Mutating a nanobody against a Fictibacillus DUF370 protein

The target is a DUF370 domain-containing protein from Fictibacillus: MLIHLGEDEVIPSKEILAIMDYASFTASALAKGFLSLQQEKKSLTSLCDAQPKSVVITDRQIYLSPLSAATLKKRAEDKGFLGQSWSLK

The starting nanobody, numbered sequentially along its chain: QVQLVESGGGLVQAGGSLRLSCAASGYTSSILITGWYRQAPGKERELVAGILSIRGSTYYADSVKGRFTISRDNAKNTVYLQMNSLKPEDTAVYYCAAVTFVSLSEDYWGQGTQVTVSS

Predicted structure:
């Protein structure tokens, strides 16, 4: 089962560990530092030129998506695979 | 919400080792990232290492890569920083910090532990 993250990026839904709002995530200095170190290690893939709307954590990669966390969560829920256990509570 | 208590700091000779501990209490299941920062006198705090609780992925600043190892013991709600091959420039107050799923905009901080590396 594949989920479209924006642009040409499509990933297996089973690899998604968490989907979070970008602005909320980056309000934390620790989380910003984490993303910066991920980019230096090439473990961060940005799918947008403008400010991202969501952060998607997977088994191997972290994606910055131009689609909102709500949009991606709805796509995941339409597939019935994740529930909402790893979304912002 | 979450409380963090560091321990393990002290005085050590260059080339020596120390292991720092960060014990978490409270809503520890909500922790997303735990990290170590350090601040030397007159310098800004810098992120040294971090660990993602979901997967255990680890991240290091270039200045400590290969010498420091961050790890987690979930049963004890404790994150460790093993510091090997210590140098005088590693002298700083080391702070444990965490961000949670519940309040992504708020970082939680410990009180800090002093590490002093003598030549």
């Amino acid at each position: 089962m594949l989920i479209h993250l924006g642009e040409d990026e499509v990933i297996p839904s089973k690899e998604i560990l968490a989907i979070m709002d970008y602005a909320s995530f980056t309000a934390s200095a620790l989380a910003k530092g984490f993303l910066s170190l991920q980019q230096e290690k090439k473990s961060l893939t940005s799918l947008c030129d403008a400010q991202p709307k969501s952060v998607v954590i997977t088994d191997r990669q972290i994606y910055l998506s131009p689609l909102s966390a709500a949009t991606l969560k709805k796509r995941a829920e339409d597939k019935g695979f994740l529930g909402q256990s790893w979304s912002l509570k | 919400q979450v409380q963090l208590v560091e321990s393990g700091g002290g005085l050590v000779q260059a080339g020596g080792s120390l292991r720092l501990s960060c014990a978490a209490s409270g809503y520890t299941s909500s922790i997303l990232i735990t990290g170590w920062y350090r601040q030397a006198p007159g310098k800004e705090r810098e992120l040294v290492a971090g660990i993602l609780s979901i997967r255990g992925s680890t991240y290091y600043a270039d200045s400590v890569k290969g010498r420091f190892t961050i790890s987690r013991d979930n049963a004890k709600n404790t994150v460790y920083l093993q510091m090997n091959s210590l140098k005088p420039e590693d002298t700083a107050v080391y702070y444990c910090a965490a961000v949670t799923f519940v309040s992504l905009s708020e970082d939680y901080w410990g009180q800090g532990t002093q590490v002093t590396v003598s030549s």

Every structure and outcome here comes from computational prediction rather than an assay.

The first candidate is Leu32→Phe + Asp107→Glu. The binder's Leu32, in CDR1, rests on the target's Met20 and Phe25, while Asp107, in CDR3, hydrogen-bonds to the target's Ser28 and the backbone of Ala29 and Leu30. Should the binder carry both, its predicted affinity will hold roughly steady. Phe32 additionally reaches the target's Ile57, and Glu107 reproduces the aspartate's bonds. The starting design remains the incumbent.

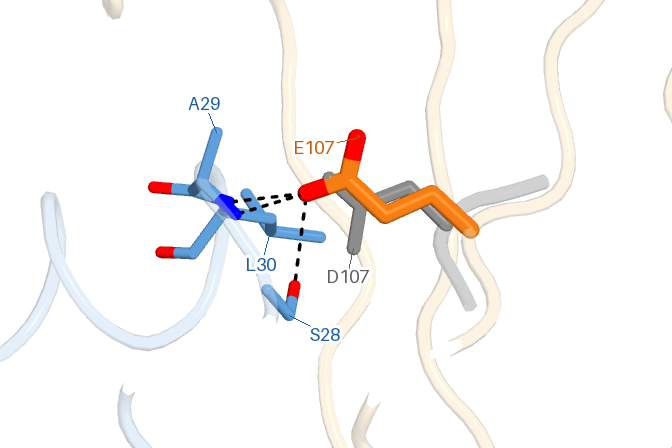
Asp107→Glu beside the target's Ser28, Ala29 and Leu30, with the old side chain gray, the new one orange and target residues blue. Here and below, any dashes link polar atoms that lie close in one sampled model; the discussion ignores those that don't recur across predictions.

Next is Arg55→Gly + Gly56→His, in CDR2. Arg55 lies against the target's Leu17 and Asp59, bonding to the latter's backbone, while Gly56 has no consistent partner. In simulations of the complex, this variant is predicted to bind more favorably than the incumbent and replaces it. Gly55 only grazes the target and His56 finds no lasting contact, so the contacts don't explain the gain. Moving the flexible glycine may let the loop settle differently.

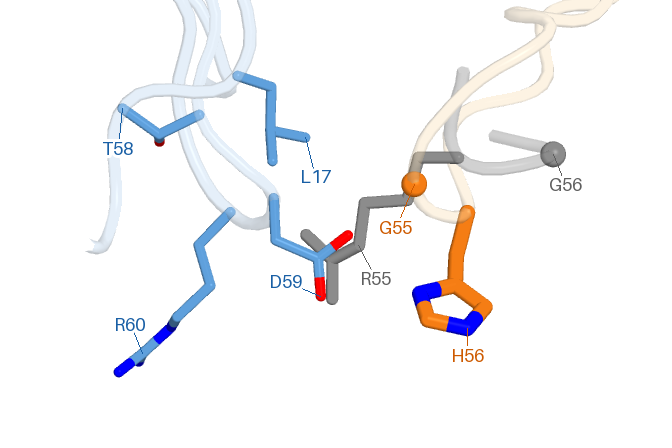
Arg55→Gly + Gly56→His near the target's Leu17, Asp59 and Arg60.

Leu52→Tyr + Ile54→Tyr + Phe101→Asn changes three hydrophobic residues, which touch the target's Phe34, Leu17 and Met20 respectively. The combination appears to impair predicted binding. Both tyrosines keep their partners, and Tyr52 adds the target's Ile57, but Asn101 hardly reaches Met20. The binder also loses Leu32's contact with the target's Phe25 and Asp107's bond to its Leu30. Bulkier rings or the polar asparagine could be responsible.

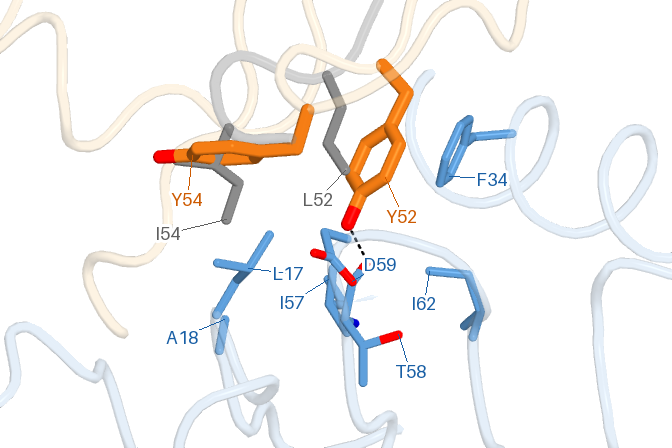
Leu52→Tyr + Ile54→Tyr with the target's Leu17, Phe34 and Ile57.

In Gly35→Asn + Ile54→Met, the binder's Gly35 brushes the target's Leu30 and Ile54 sits on its Leu17. If these mutations are made, the binder is predicted to bind far worse. No reliable pose emerges, leaving no new contacts to read. Asparagine may crowd the space by Leu30, or flexible methionine may fit less well than branched isoleucine.

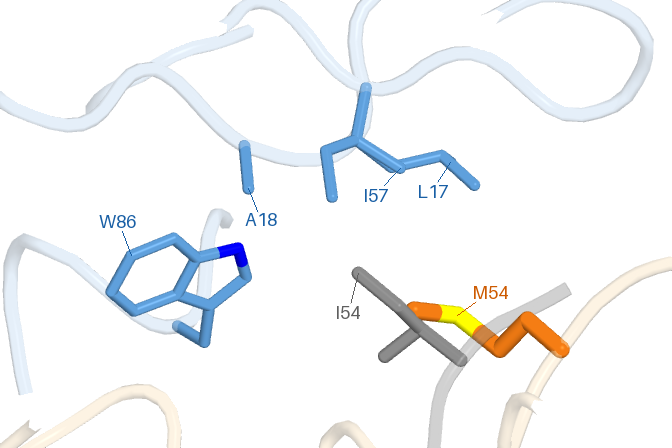
Ile54→Met near the target's Leu17, Ala18 and Ile57.

Gly55→Asp + Thr58→Leu alters a glycine that skims the target's Leu17 and Asp59, and a threonine whose backbone bonds to its Lys41. Against the target, this makes for a worse binder in the model. Asp55 ends up faintly touching the target's Gln38, the Lys41 bond disappears, and the binder's Phe101 leaves the target's Met20. The pose seems to shift, perhaps because the new acid is unwelcome near Asp59.

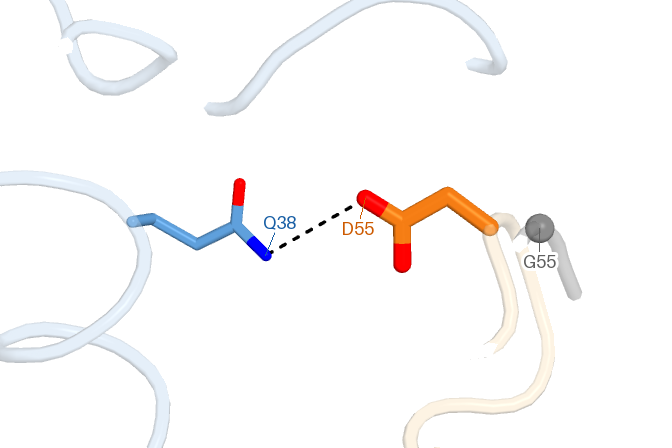
Gly55→Asp beside the target's Gln38, with the old binder laid onto the new pose.

Gly55→Arg + Ser57→Arg puts positive charges at two CDR2 positions that lightly touch the target's Asp59. Should the binder carry them, its predicted affinity will fall. Arg55 regains its bond to that residue's backbone, and Arg57 bonds to the target's Gln38 and Arg60 backbone. However, the binder's Phe101 loses the target's Met20, and Asp107 its bond to Leu30. New bonds on one loop may come at the expense of fit elsewhere.

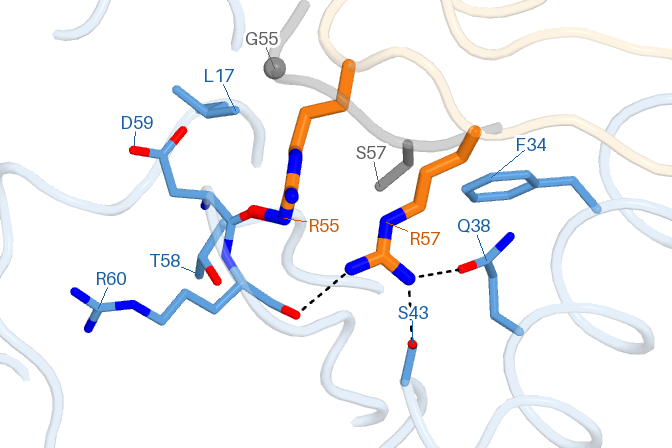
Gly55→Arg + Ser57→Arg among the target's Gln38, Asp59 and Arg60.

Ile54→Phe + Ala97→Leu enlarges the residue on the target's Leu17 and a CDR3 residue just within reach of its Leu30. In simulations, this variant is predicted to bind far less favorably than the incumbent, and its placement is uncertain. Both replacements are hydrophobic, so shape or bulk is a likelier problem than polarity.

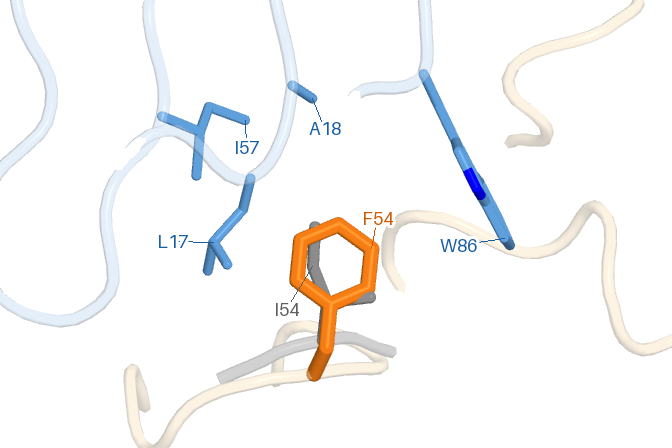
Ile54→Phe near the target's Leu17, Ala18 and Ile57.

Ile54→Thr + Asp107→Asn again changes the partner of the target's Leu17, along with the acid that bonds to its Ser28 and Leu30 backbone. The pair appears to impair predicted binding, and the model offers no dependable pose. Threonine presents less hydrophobic surface, while asparagine removes a charge, and either could matter.

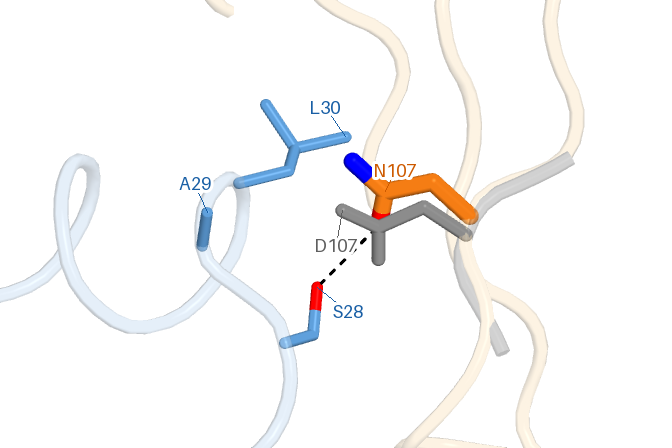
Asp107→Asn beside the target's Ser28, Ala29 and Leu30.

Gly35→Tyr + Asp107→Glu works around the target's Leu30, which Gly35 grazes and Asp107 bonds to. If both are made, the binder is expected to bind worse. Tyr35 bonds to Leu30's backbone and leans on the target's Leu30 and Phe34, and Glu107 keeps the old bonds. But the binder's Ile33, Leu47 and Tyr59 lose the target's Leu30, Gly33 and Phe34 respectively. Since Glu107 was tolerated earlier, the likelier cause is the large ring displacing its neighbors.

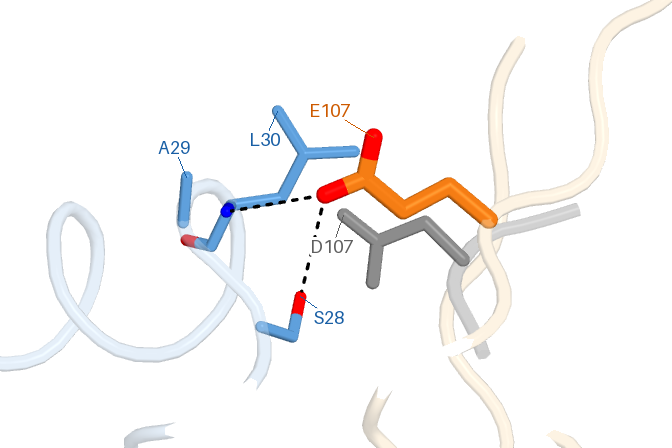
Asp107→Glu with the target's Ser28, Ala29 and Leu30.

Ser29→Ile + Leu32→Val stays within CDR1. Ser29 has no regular partner, while Leu32 now touches the target's Met20, Phe25 and Ile57. The pair makes for a worse predicted binder, with no trustworthy pose. Valine may be too short for a patch that both leucine and phenylalanine can reach, though Ile29 could also disturb the loop.

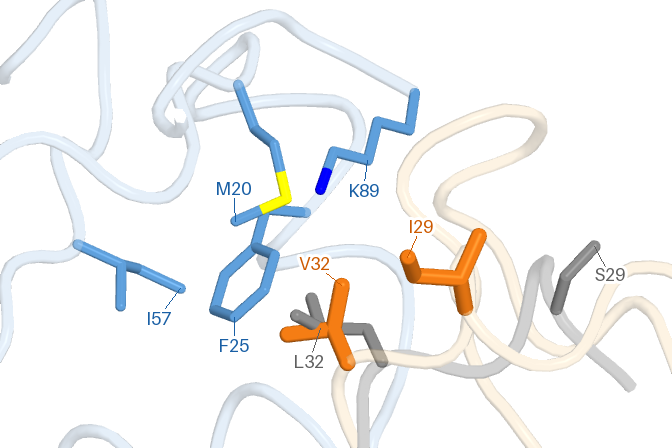
Ser29→Ile + Leu32→Val with the target's Met20, Phe25 and Ile57.

Tyr59→Phe + Asp107→Ser removes a hydroxyl from the ring lying on the target's Phe34 and Leu37, and shortens the acid bonded to its Ser28 and Leu30. Should the binder carry both, its predicted affinity will stay about level, so the incumbent stands. Phe59 keeps both contacts, while Ser107 merely brushes Ser28. Neither the hydroxyl nor the acid's bonds seem essential here.

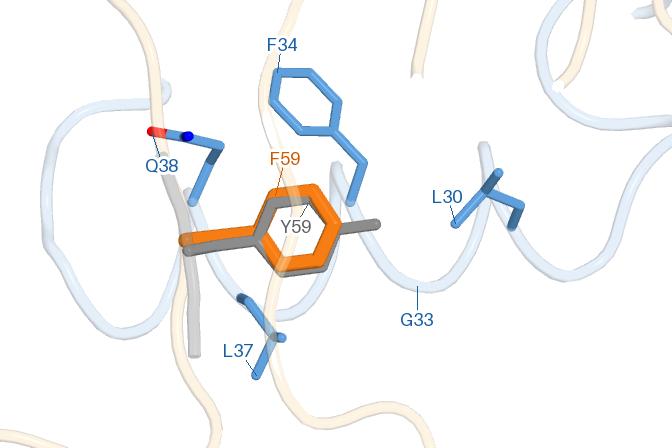
Tyr59→Phe against the target's Phe34 and Leu37.

Ile54→Pro + Ala98→Ser + Asp107→Arg changes the contact with the target's Leu17, a slight contact with its Leu30, and the acid beside its Ser28. In simulations, this variant is computed to bind far less favorably than the incumbent and has no convincing pose. Proline may distort CDR2, and arginine is a poor partner for backbone NH groups that an acid can accept bonds from.

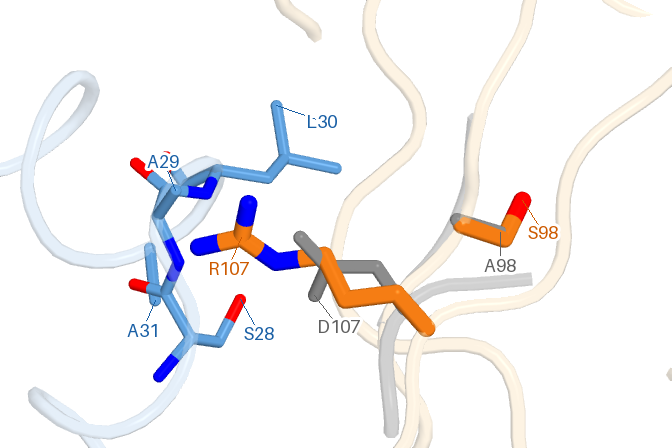
Ala98→Ser + Asp107→Arg near the target's Ser28 and Leu30, with the variant laid onto the earlier design's pose.

Ile33→Pro + Ile54→Val replaces two isoleucines, the first nestled against the target's Leu30, Ala31 and Phe34, the second on its Leu17. This appears to impair predicted binding severely, leaving the pose unresolved. Proline restricts the backbone and removes its NH, which may reshape CDR1, while valine shortens the reach toward Leu17.

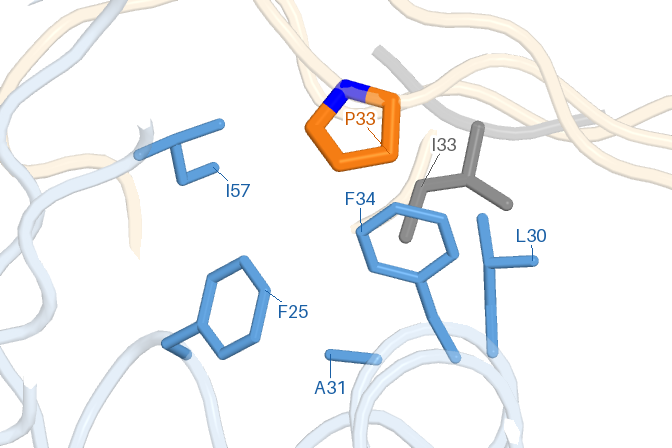
Ile33→Pro beside the target's Leu30, Ala31 and Phe34.

Ser57→Trp + Asp107→Tyr brings aromatic rings to a serine just touching the target's Asp59 and the acid bonded to its Ser28 and Leu30. If these are made, the binder is predicted to bind far worse. The model cannot place it with confidence, and one or both rings may simply be too large.

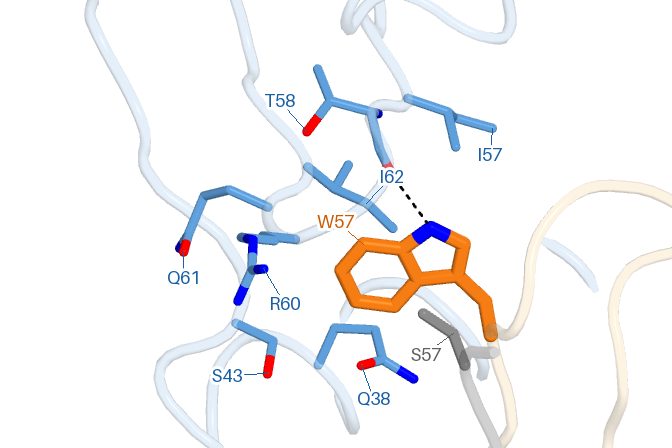
Ser57→Trp near the target's Arg60, Gln61 and Ile62.

In Tyr59→Gln + Ala97→Ile + Asp107→Tyr, the original residues cover the target's Phe34 and Leu37, graze its Leu30, and bond to its Ser28 and Leu30, respectively. The trio makes for a far worse predicted binder, again without a credible pose. Glutamine gives up the ring that phenylalanine preserved, and the other two mutations may crowd Leu30.

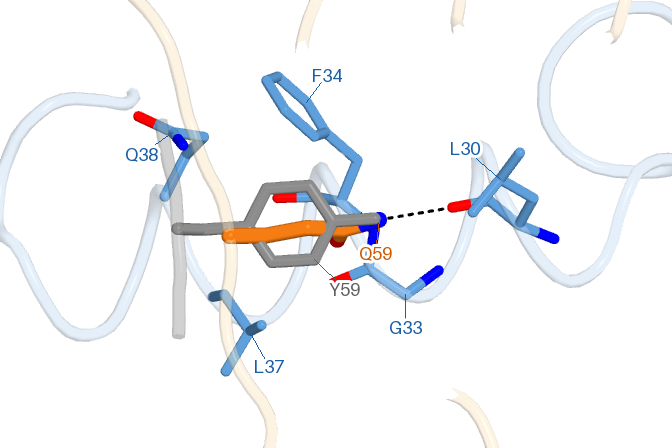
Tyr59→Gln beside the target's Phe34 and Leu37.

Next comes Ile33→Val + Thr34→Met + Ser57→Ile. The binder's Ile33 contacts the target's Leu30, Ala31 and Phe34, Thr34 has no stable partner, and Ser57 skims the target's Asp59. Should the binder carry all three, its predicted affinity will rise, making this the new incumbent. Val33 keeps the same partners and Met34 just reaches Leu30. The new isoleucine settles against the target's Phe34 and its stretch from Asp59 to Ile62.

Nearby, the binder's Ile54 gains the target's Ile57, and His56 forms a backbone-to-backbone bond with the target's Asp59. The binder gives up contacts from Leu47 to Gly33 and Phe101 to Met20, plus Asp107's bond to Leu30. Filling the space by Phe34 and Ile62 plausibly outweighs these losses, although no mutation is tested alone.

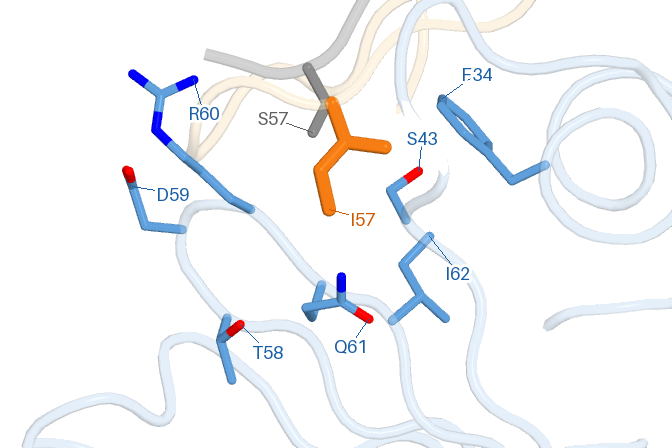
Ser57→Ile among the target's Phe34, Asp59, Arg60, Gln61 and Ile62.

Ser53→Thr + Asp107→Glu pairs a CDR2 residue lacking steady contacts with the acid, which now bonds only to the target's Ser28. In simulations, this variant is predicted to bind more favorably than the incumbent and takes its place. Thr53 still has no regular partner. Glu107 rests on Ser28 and bonds to the target's backbone at Ala29 and Leu30, and the binder's Val99 gains contact with Leu30. The longer acid may restore a reach that aspartate had lost, which would explain why earlier candidates carrying it showed no gain, but Thr53 may also contribute.

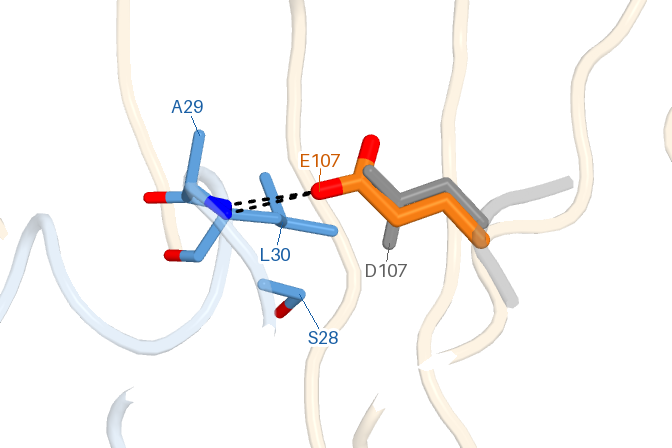
Asp107→Glu next to the target's Ser28, Ala29 and Leu30.

Ile54→Thr + Ile57→Leu changes two CDR2 isoleucines. The first touches the target's Leu17 and Ile57, and the second its Phe34 and Asp59 through Ile62. The pair appears to impair predicted binding sharply, and no firm pose remains. Threonine at 54 also featured in an earlier loss, though leucine's different branching could spoil the fit at 57.

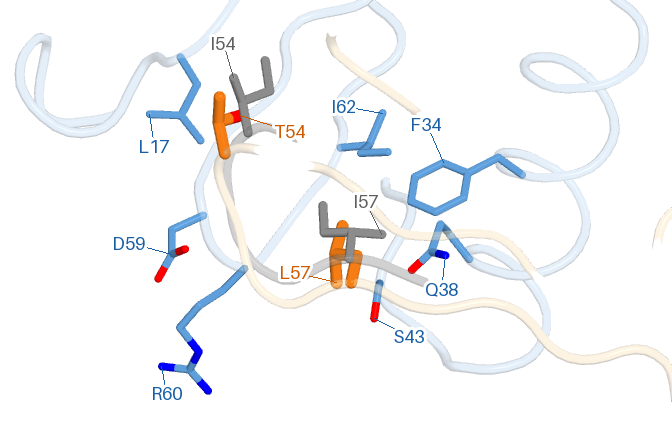
Ile54→Thr + Ile57→Leu with the target's Leu17, Phe34, Arg60 and Ile62.

The best design carries Ile33→Val + Thr34→Met + Ser53→Thr + Arg55→Gly + Gly56→His + Ser57→Ile + Asp107→Glu. It is predicted to bind far better than the start, with moderate confidence in the modelled interface.

Its sequence is: QVQLVESGGGLVQAGGSLRLSCAASGYTSSILVMGWYRQAPGKERELVAGILTIGHITYYADSVKGRFTISRDNAKNTVYLQMNSLKPEDTAVYYCAAVTFVSLSEEYWGQGTQVTVSS

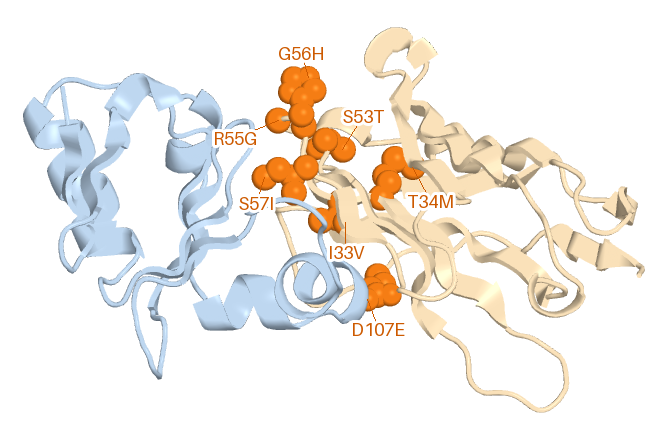
The final complex, with the target pale blue, the binder pale orange and side chains that differ from the start as orange spheres.

The predictions favor a binder that covers the target's helical Leu30, Phe34 and nearby Leu37 with well-fitted hydrophobic side chains. On the binder, that means valine or isoleucine at 33, Leu47, Leu52, Val99 and an aromatic ring at 59, with Tyr37 bonding to the target's backbone. Leu32 and Leu104 cover the target's Met20.

Toward the target's strands, the predictions favor isoleucine at binder position 54, against Leu17, and at 57, against Phe34 and Ile62. Every candidate replacing Ile54 loses ground, although always alongside other mutations. Gly55 and His56 accompany them in the best design, where the histidine bonds to the target's Asp59. At binder position 107, glutamate reaches the target's Ala29 and Leu30 backbone, though serine was tolerated in an earlier design.

The predictions discourage enlarging binder positions 35 and 97, prolines at 33 or 54, charges at 55, and arginine or large rings at 57 or 107, with the caution that all were tested in combinations. They favor new contacts that fit in with the hydrophobic core, since extra hydrogen bonds alone do not reliably improve predicted binding.